# Mutating a minibinder against a Bacteroidales thioesterase-like protein

The target is a fluoroacetyl-CoA-specific thioesterase-like domain-containing protein from Bacteroidales.

Target sequence: MEELKIGMKNRSEMTVTDETTAIRYDSGALPVFSTPAMLALMEGASWHLVKNVSGQDTVGTLVNIEHLRACKVGTKVWAEAELTAIEGRKLSFNVTACDDKGVIGKGYHERFIVDPERFMGKL

Starting binder sequence: SRSLLKVIYEELAEELVEAARESGNPEFQRLAEEFREAVRQGGEEHYDEWLRMGNELLEMRERERRARQ

All structures and binding effects described here come from computation rather than measurement.

1. The first mutant is E10Q+L58H. The binder's Glu10, in helix 1, grazes target Lys122, while its Leu58, in helix 3, rests against target loop residues Gly88 and Arg89. On the prediction, this mutant may well bind far less tightly than the starting design, which is retained. No reliable bound arrangement emerges, and neither mutation can be blamed individually.

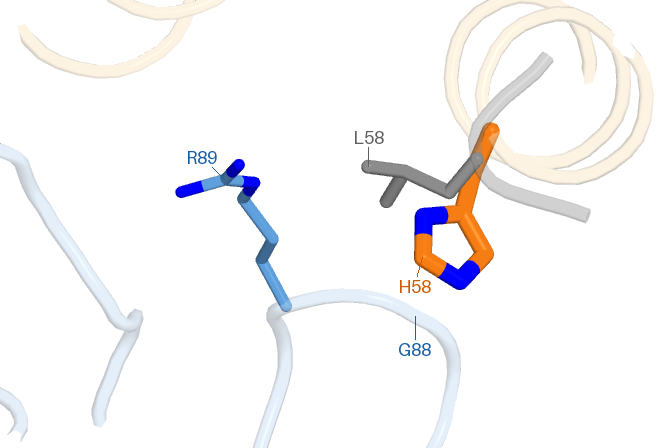
L58H beside target Gly88 and Arg89, with the old side chain gray, the new one orange and target residues blue. Here and below, any dashes link polar atoms that lie close in one sampled model; the text counts only contacts that most of the models share.

2. L51R+L58F replaces two helix 3 leucines: Leu51, which touches target Lys90, and Leu58, which touches target Gly88 and Arg89. The pair is predicted to weaken binding greatly. The binder's placement becomes uncertain, but arginine might repel the target lysine, or phenylalanine might fit the loop poorly.

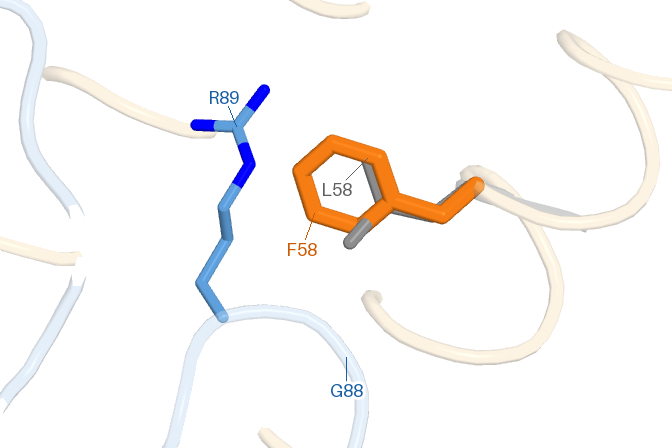
L58F near target Gly88 and Arg89, with the mutant superimposed on the earlier design's pose.

3. L4A+V7M alters helix 1, where Leu4 contacts target Thr61 and Phe119, and Val7 contacts target Phe119, Lys122 and Leu123. With both installed, the design is expected to be a roughly equivalent binder, and they are not adopted. Ala4 makes no lasting contact, Met7 keeps only target Leu123, and binder Leu5 and Tyr47 leave target Phe112. A new salt bridge from binder Glu11 to target Arg118 may offset these losses.

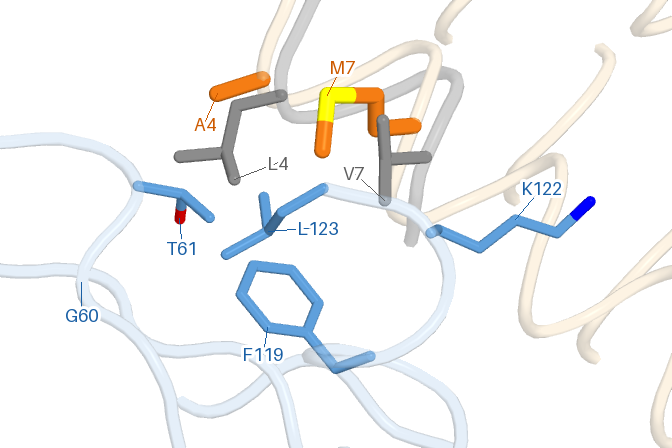
L4A+V7M with target Thr61, Phe119, Lys122 and Leu123.

4. E15S replaces a helix 1 glutamate that forms a salt bridge with target Arg89. There is reason to expect weaker binding, so the starting design stands. The complex cannot be modelled confidently, but the short, neutral serine cannot form a salt bridge, which probably accounts for the loss.

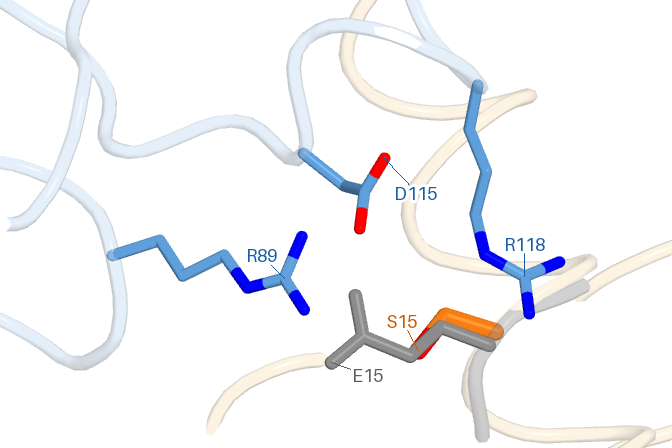
E15S with target Arg89, Asp115 and Arg118.

5. E11I+E15A changes Glu11, which lies against target Arg118, and Glu15, the partner of target Arg89. As modelled, this mutant may well bind much less tightly than the starting design. No dependable pose is found; removing two carboxylates beside two arginines plausibly costs electrostatic attraction.

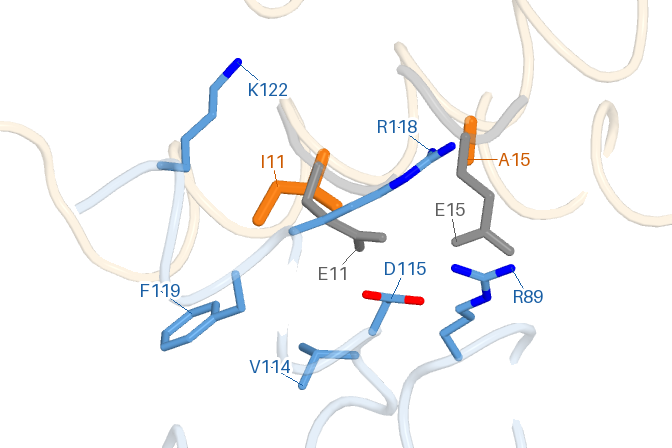
E11I+E15A with target Arg89, Asp115, Arg118 and Phe119.

6. R2Q+L5V affects the binder's loop residue Arg2, hydrogen-bonded to the backbone of target Lys122, and its helix 1 residue Leu5, which touches target Phe112. The computation leaves binding about unchanged, and the starting design is kept. Neither new residue holds a steady contact, while binder Leu51 gains one with target Glu87. The two lost interactions therefore appear dispensable or replaceable.

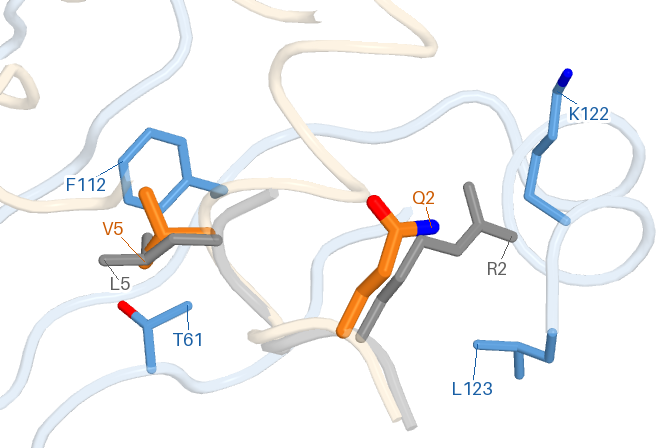
R2Q+L5V with target Thr61, Phe112, Lys122 and Leu123.

7. L5M+E11Q replaces Leu5, against target Phe112, and Glu11, against target Arg118. With these mutations, the design is predicted to be a far superior binder and becomes the best design so far. Met5 reaches target Thr61 as well as Phe112. Gln11 nestles among target Val114, Arg118 and Phe119 and hydrogen-bonds to the backbone of Asp115. Binder Ile8 and Glu15 also gain contacts with target Val114 and Arg118, respectively. A neutral amide can donate a hydrogen bond and probably sits more comfortably near aspartate than a carboxylate does, although the gain could come from either mutation.

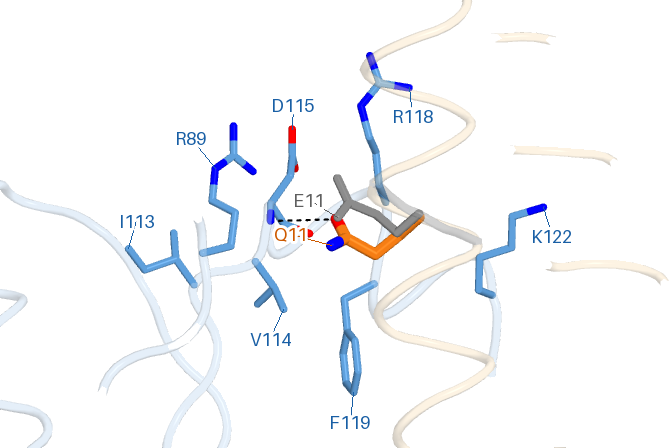
E11Q with target Val114, Asp115, Arg118 and Phe119.

8. Q11W+L12D changes Gln11, with its bond to the target backbone, and neighboring Leu12, which leans on target Arg89. There is reason to expect far weaker binding than with the best design so far. Without a trustworthy pose the cause is uncertain: tryptophan may be too bulky, or aspartate may sacrifice useful nonpolar packing.

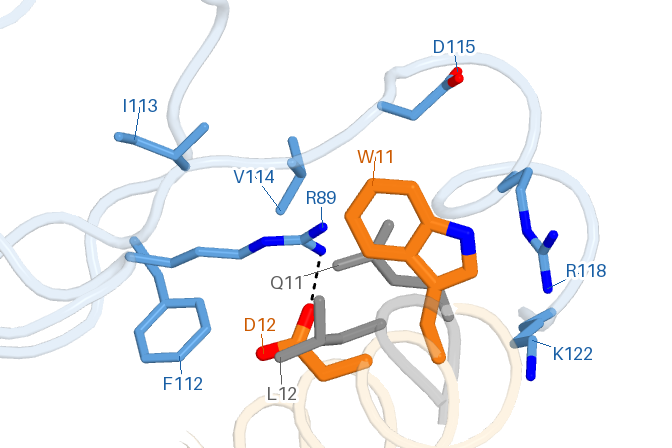
Q11W+L12D with target Arg89, Val114, Asp115 and Arg118.

9. M5W+Q11D replaces Met5, on target Thr61 and Phe112, and Gln11, beside target Val114, Asp115, Arg118 and Phe119. By computation, this mutant may well bind far less tightly than the best design so far. Trp5 keeps both contacts. Asp11 keeps the backbone hydrogen bond and pairs with target Arg118, but loses Val114 and Phe119 and brings negative charge near Asp115. Binder Glu18 also loses its salt bridge to target Arg118. Repulsion and lost packing are likely contributors, though the tryptophan may also matter.

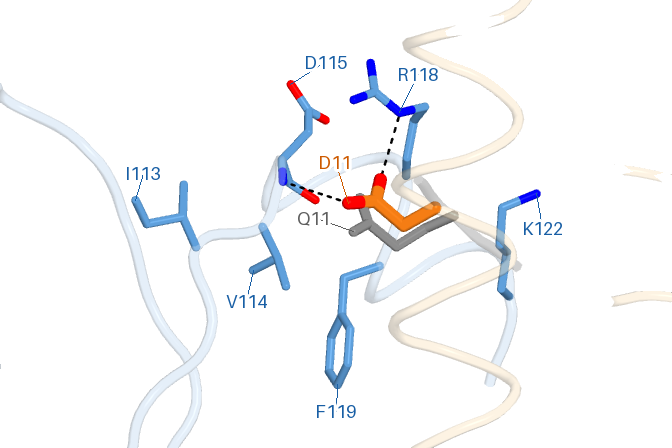
Q11D with target Val114, Asp115, Arg118 and Phe119.

10. R2K+L51F changes Arg2, which bonds to the backbone of target Lys122 while lying near its positive charge, and Leu51, on target Lys90. The pair is predicted to strengthen binding and is carried forward. Lys2 preserves the bond without the close approach of like charges. Phe51 spans target strand residues Glu87 and Lys90, and binder Tyr47 regains its contact with target Phe112. Broader packing, reduced repulsion or both could explain the gain.

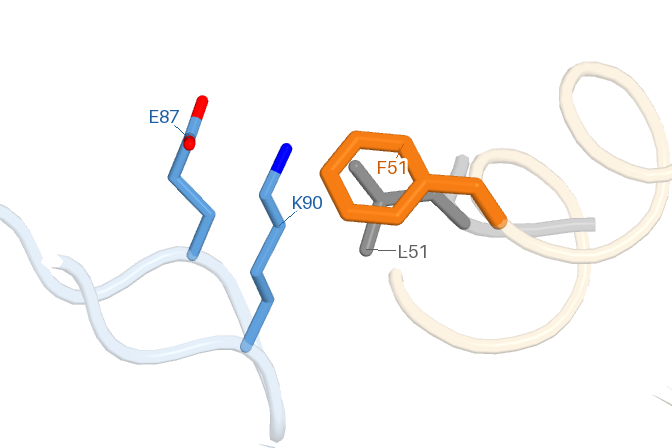
L51F with target Glu87 and Lys90.

11. V7D+E15D alters Val7, against target Phe119, Lys122 and Leu123, and Glu15, which pairs with target Arg89 and touches Arg118. With both aspartates installed, the design is expected to be a far inferior binder. Its bound position is unresolved, but placing a charge against phenylalanine and leucine is probably costly, and the shorter acid at position 15 may add to the penalty.

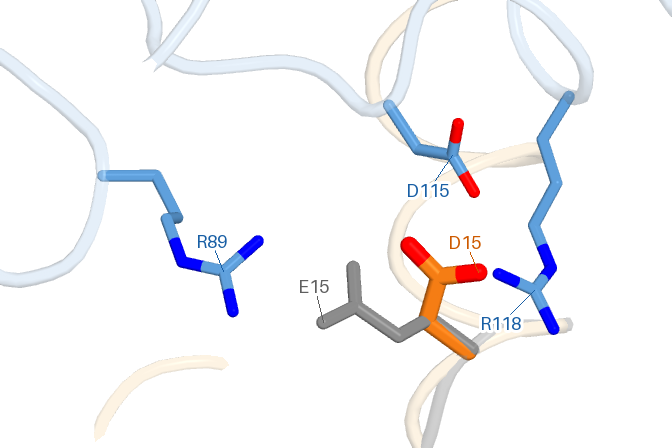
E15D near target Arg89, Asp115 and Arg118, with the mutant overlaid on the earlier design's pose.

12. V7D+N55S combines the same Val7 substitution with a change at helix 3 residue Asn55, which only brushes target Glu87, Gly88 and Arg89. There is reason to expect much weaker binding. Again no convincing complex emerges. Because Asn55 makes so little contact, suspicion falls on Asp7, although that mutation is not tested alone.

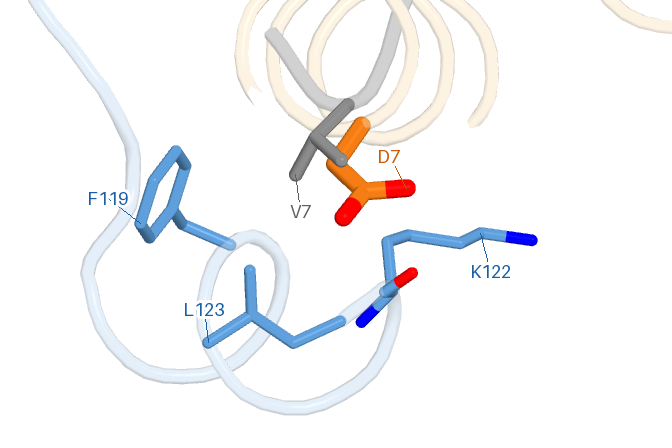
V7D near target Phe119, Lys122 and Leu123, with the mutant placed in the earlier design's pose.

13. Q11E+R61E replaces Gln11, bonded to the backbone of target Asp115, and helix 3 residue Arg61, close to the like charge of target Arg89. As modelled, the mutant may well bind less tightly than the best design so far. Glu61 finds no stable partner. Glu11 loses the hydrogen bond and the contact with target Val114, and both it and binder Glu15 now lie near the charge of target Asp115. These costs seem to outweigh any relief at position 61.

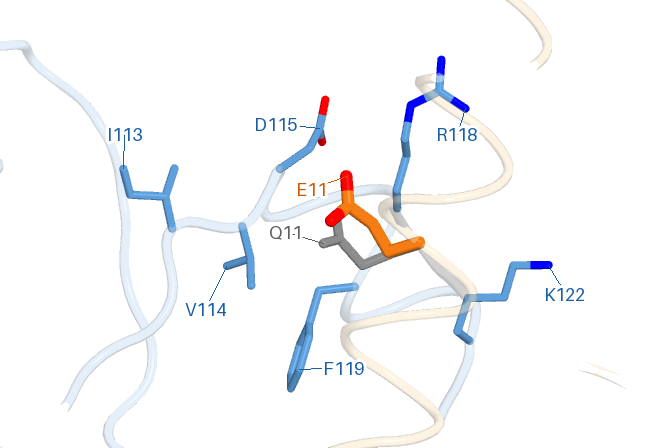
Q11E with target Val114, Asp115, Arg118 and Phe119.

14. F51A+N55K changes Phe51, which covers target Glu87 and Lys90, and Asn55, at the fringe of the interface. The pair is predicted to weaken binding sharply. Neither replacement engages the target steadily, and binder Tyr47 loses target Phe112. Removal of the large side chain at position 51 is a likely cause, though Lys55 may contribute.

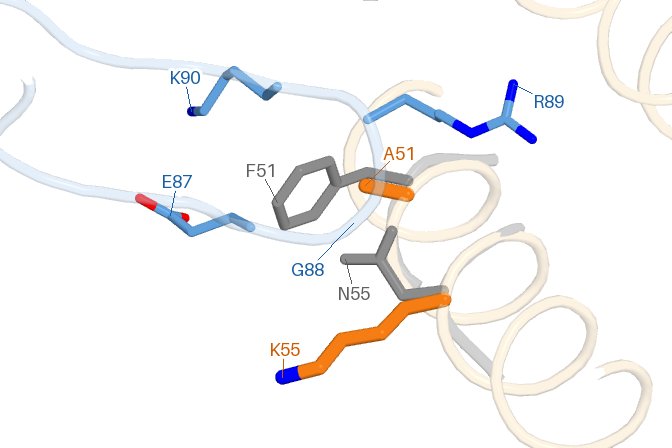
F51A+N55K with target Glu87, Gly88, Arg89 and Lys90.

15. E14D shortens a helix 1 glutamate that lies along target Lys122 and forms a salt bridge with it. With Asp14 installed, the design is predicted to be a superior binder and becomes the best design so far. The salt bridge survives while the packing disappears. A less flexible side chain may be cheaper to immobilize, but the contacts alone do not explain the gain.

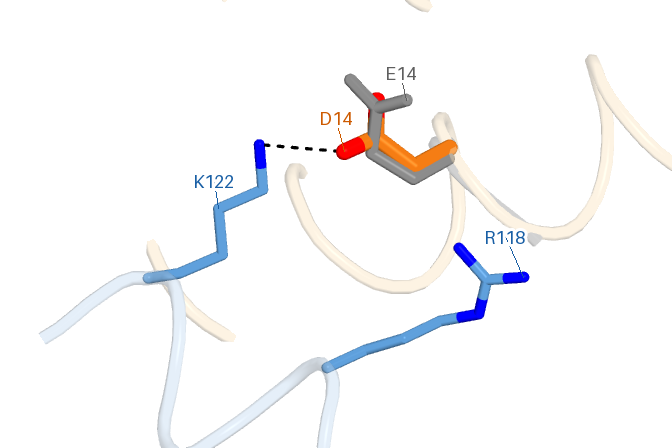
E14D with target Arg118 and Lys122.

16. K2Y+E15D replaces Lys2, bonded to the backbone of target Lys122, and Glu15, which meets target Arg89 and Arg118. There is reason to expect far weaker binding. Asp15 forms salt bridges with both arginines, and binder Glu10 gains one with target Lys122, but Tyr2 loses the backbone bond. Binder Val7, Gln11 and Glu18 also lose their respective interactions with target Leu123, Phe119 and Arg118. The new salt bridges apparently cannot compensate for these disruptions along helix 1.

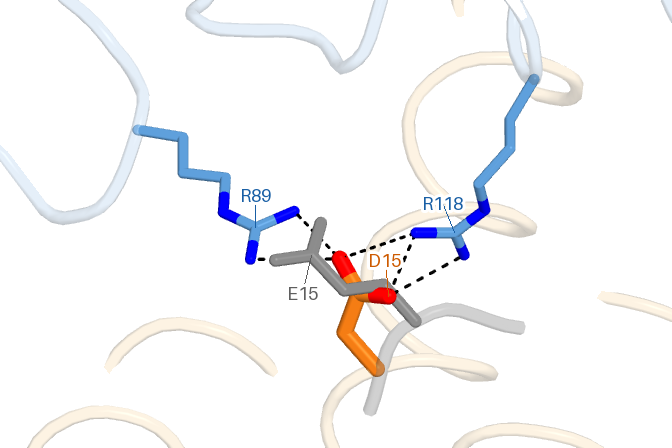
E15D with target Arg89 and Arg118.

17. E15G removes the side chain that pairs with target Arg89 and rests on Arg118. Taken alone, this mutation is predicted to make the design bind far less tightly. Gly15 scarcely reaches target Arg118, and binder Leu12 loses target Arg89. The missing salt bridge probably matters, and glycine may also destabilize the helix.

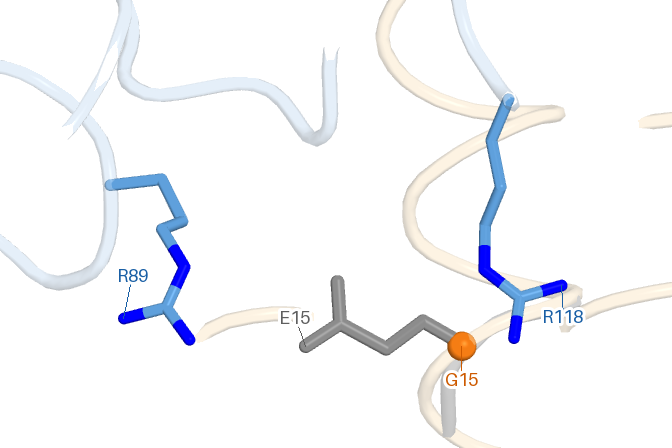
E15G with target Arg89 and Arg118.

18. L12F+L58K changes Leu12, on target Arg89, and Leu58, on target Gly88 and Arg89. The computation predicts a large weakening of binding. Phe12 still touches target Arg89, whereas Lys58 retains only Gly88. A positive charge may be unwelcome beside the arginine, although an effect of the larger ring cannot be excluded.

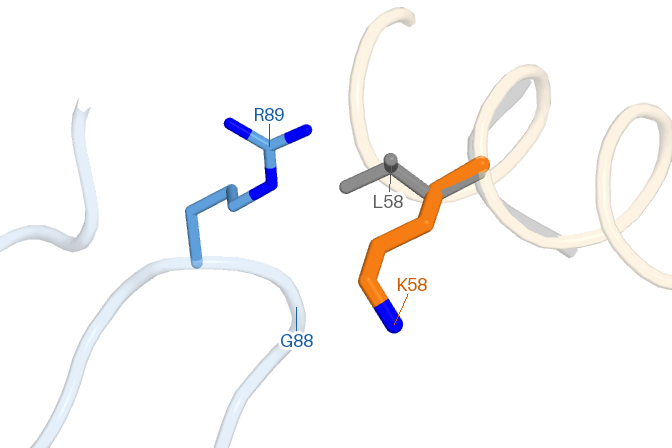
L58K with target Gly88 and Arg89.

The best design overall is mutant 15, which carries R2K+L5M+E11Q+E14D+L51F. It is predicted to bind far better than the starting design, and its interface is modelled with confidence.

Final binder sequence: SKSLMKVIYEQLADELVEAARESGNPEFQRLAEEFREAVRQGGEEHYDEWFRMGNELLEMRERERRARQ

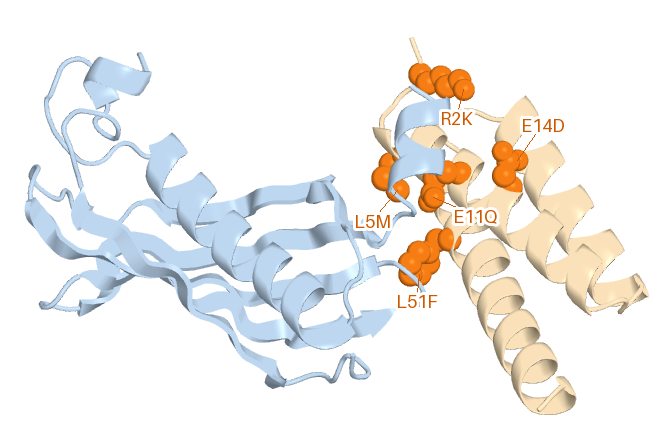
The final complex, with the target pale blue, the binder pale orange and side chains that differ from the start as orange spheres.

The predictions favor a binder whose helix 1 lays nonpolar side chains over target Phe112, Phe119 and their neighbors. Binder Leu4, Met5, Val7, Ile8 and Tyr9 supply this surface, with some latitude for other nonpolar residues at positions 4, 5 and 7. At position 11 they favor neutral glutamine, which packs closely and bonds to the backbone of target Asp115. Acidic residues then meet the target's positive charges: binder Asp14, Glu15 and Glu18 pair with target Lys122, Arg89 and Arg118, respectively. Single mutations support the choices at positions 14 and 15, whereas the others rest on paired mutations or contacts alone.

Elsewhere, the favored binder has Lys2 bonded to the target backbone, Phe51 across target Glu87 and Lys90, and Leu12 and Leu58 against target Arg89. The predictions argue against aspartate at binder position 7, acidic or bulky hydrophobic residues at 11, and shortening or neutralizing Glu15. They also discourage alanine or arginine at 51 and replacing the leucines at 12 and 58.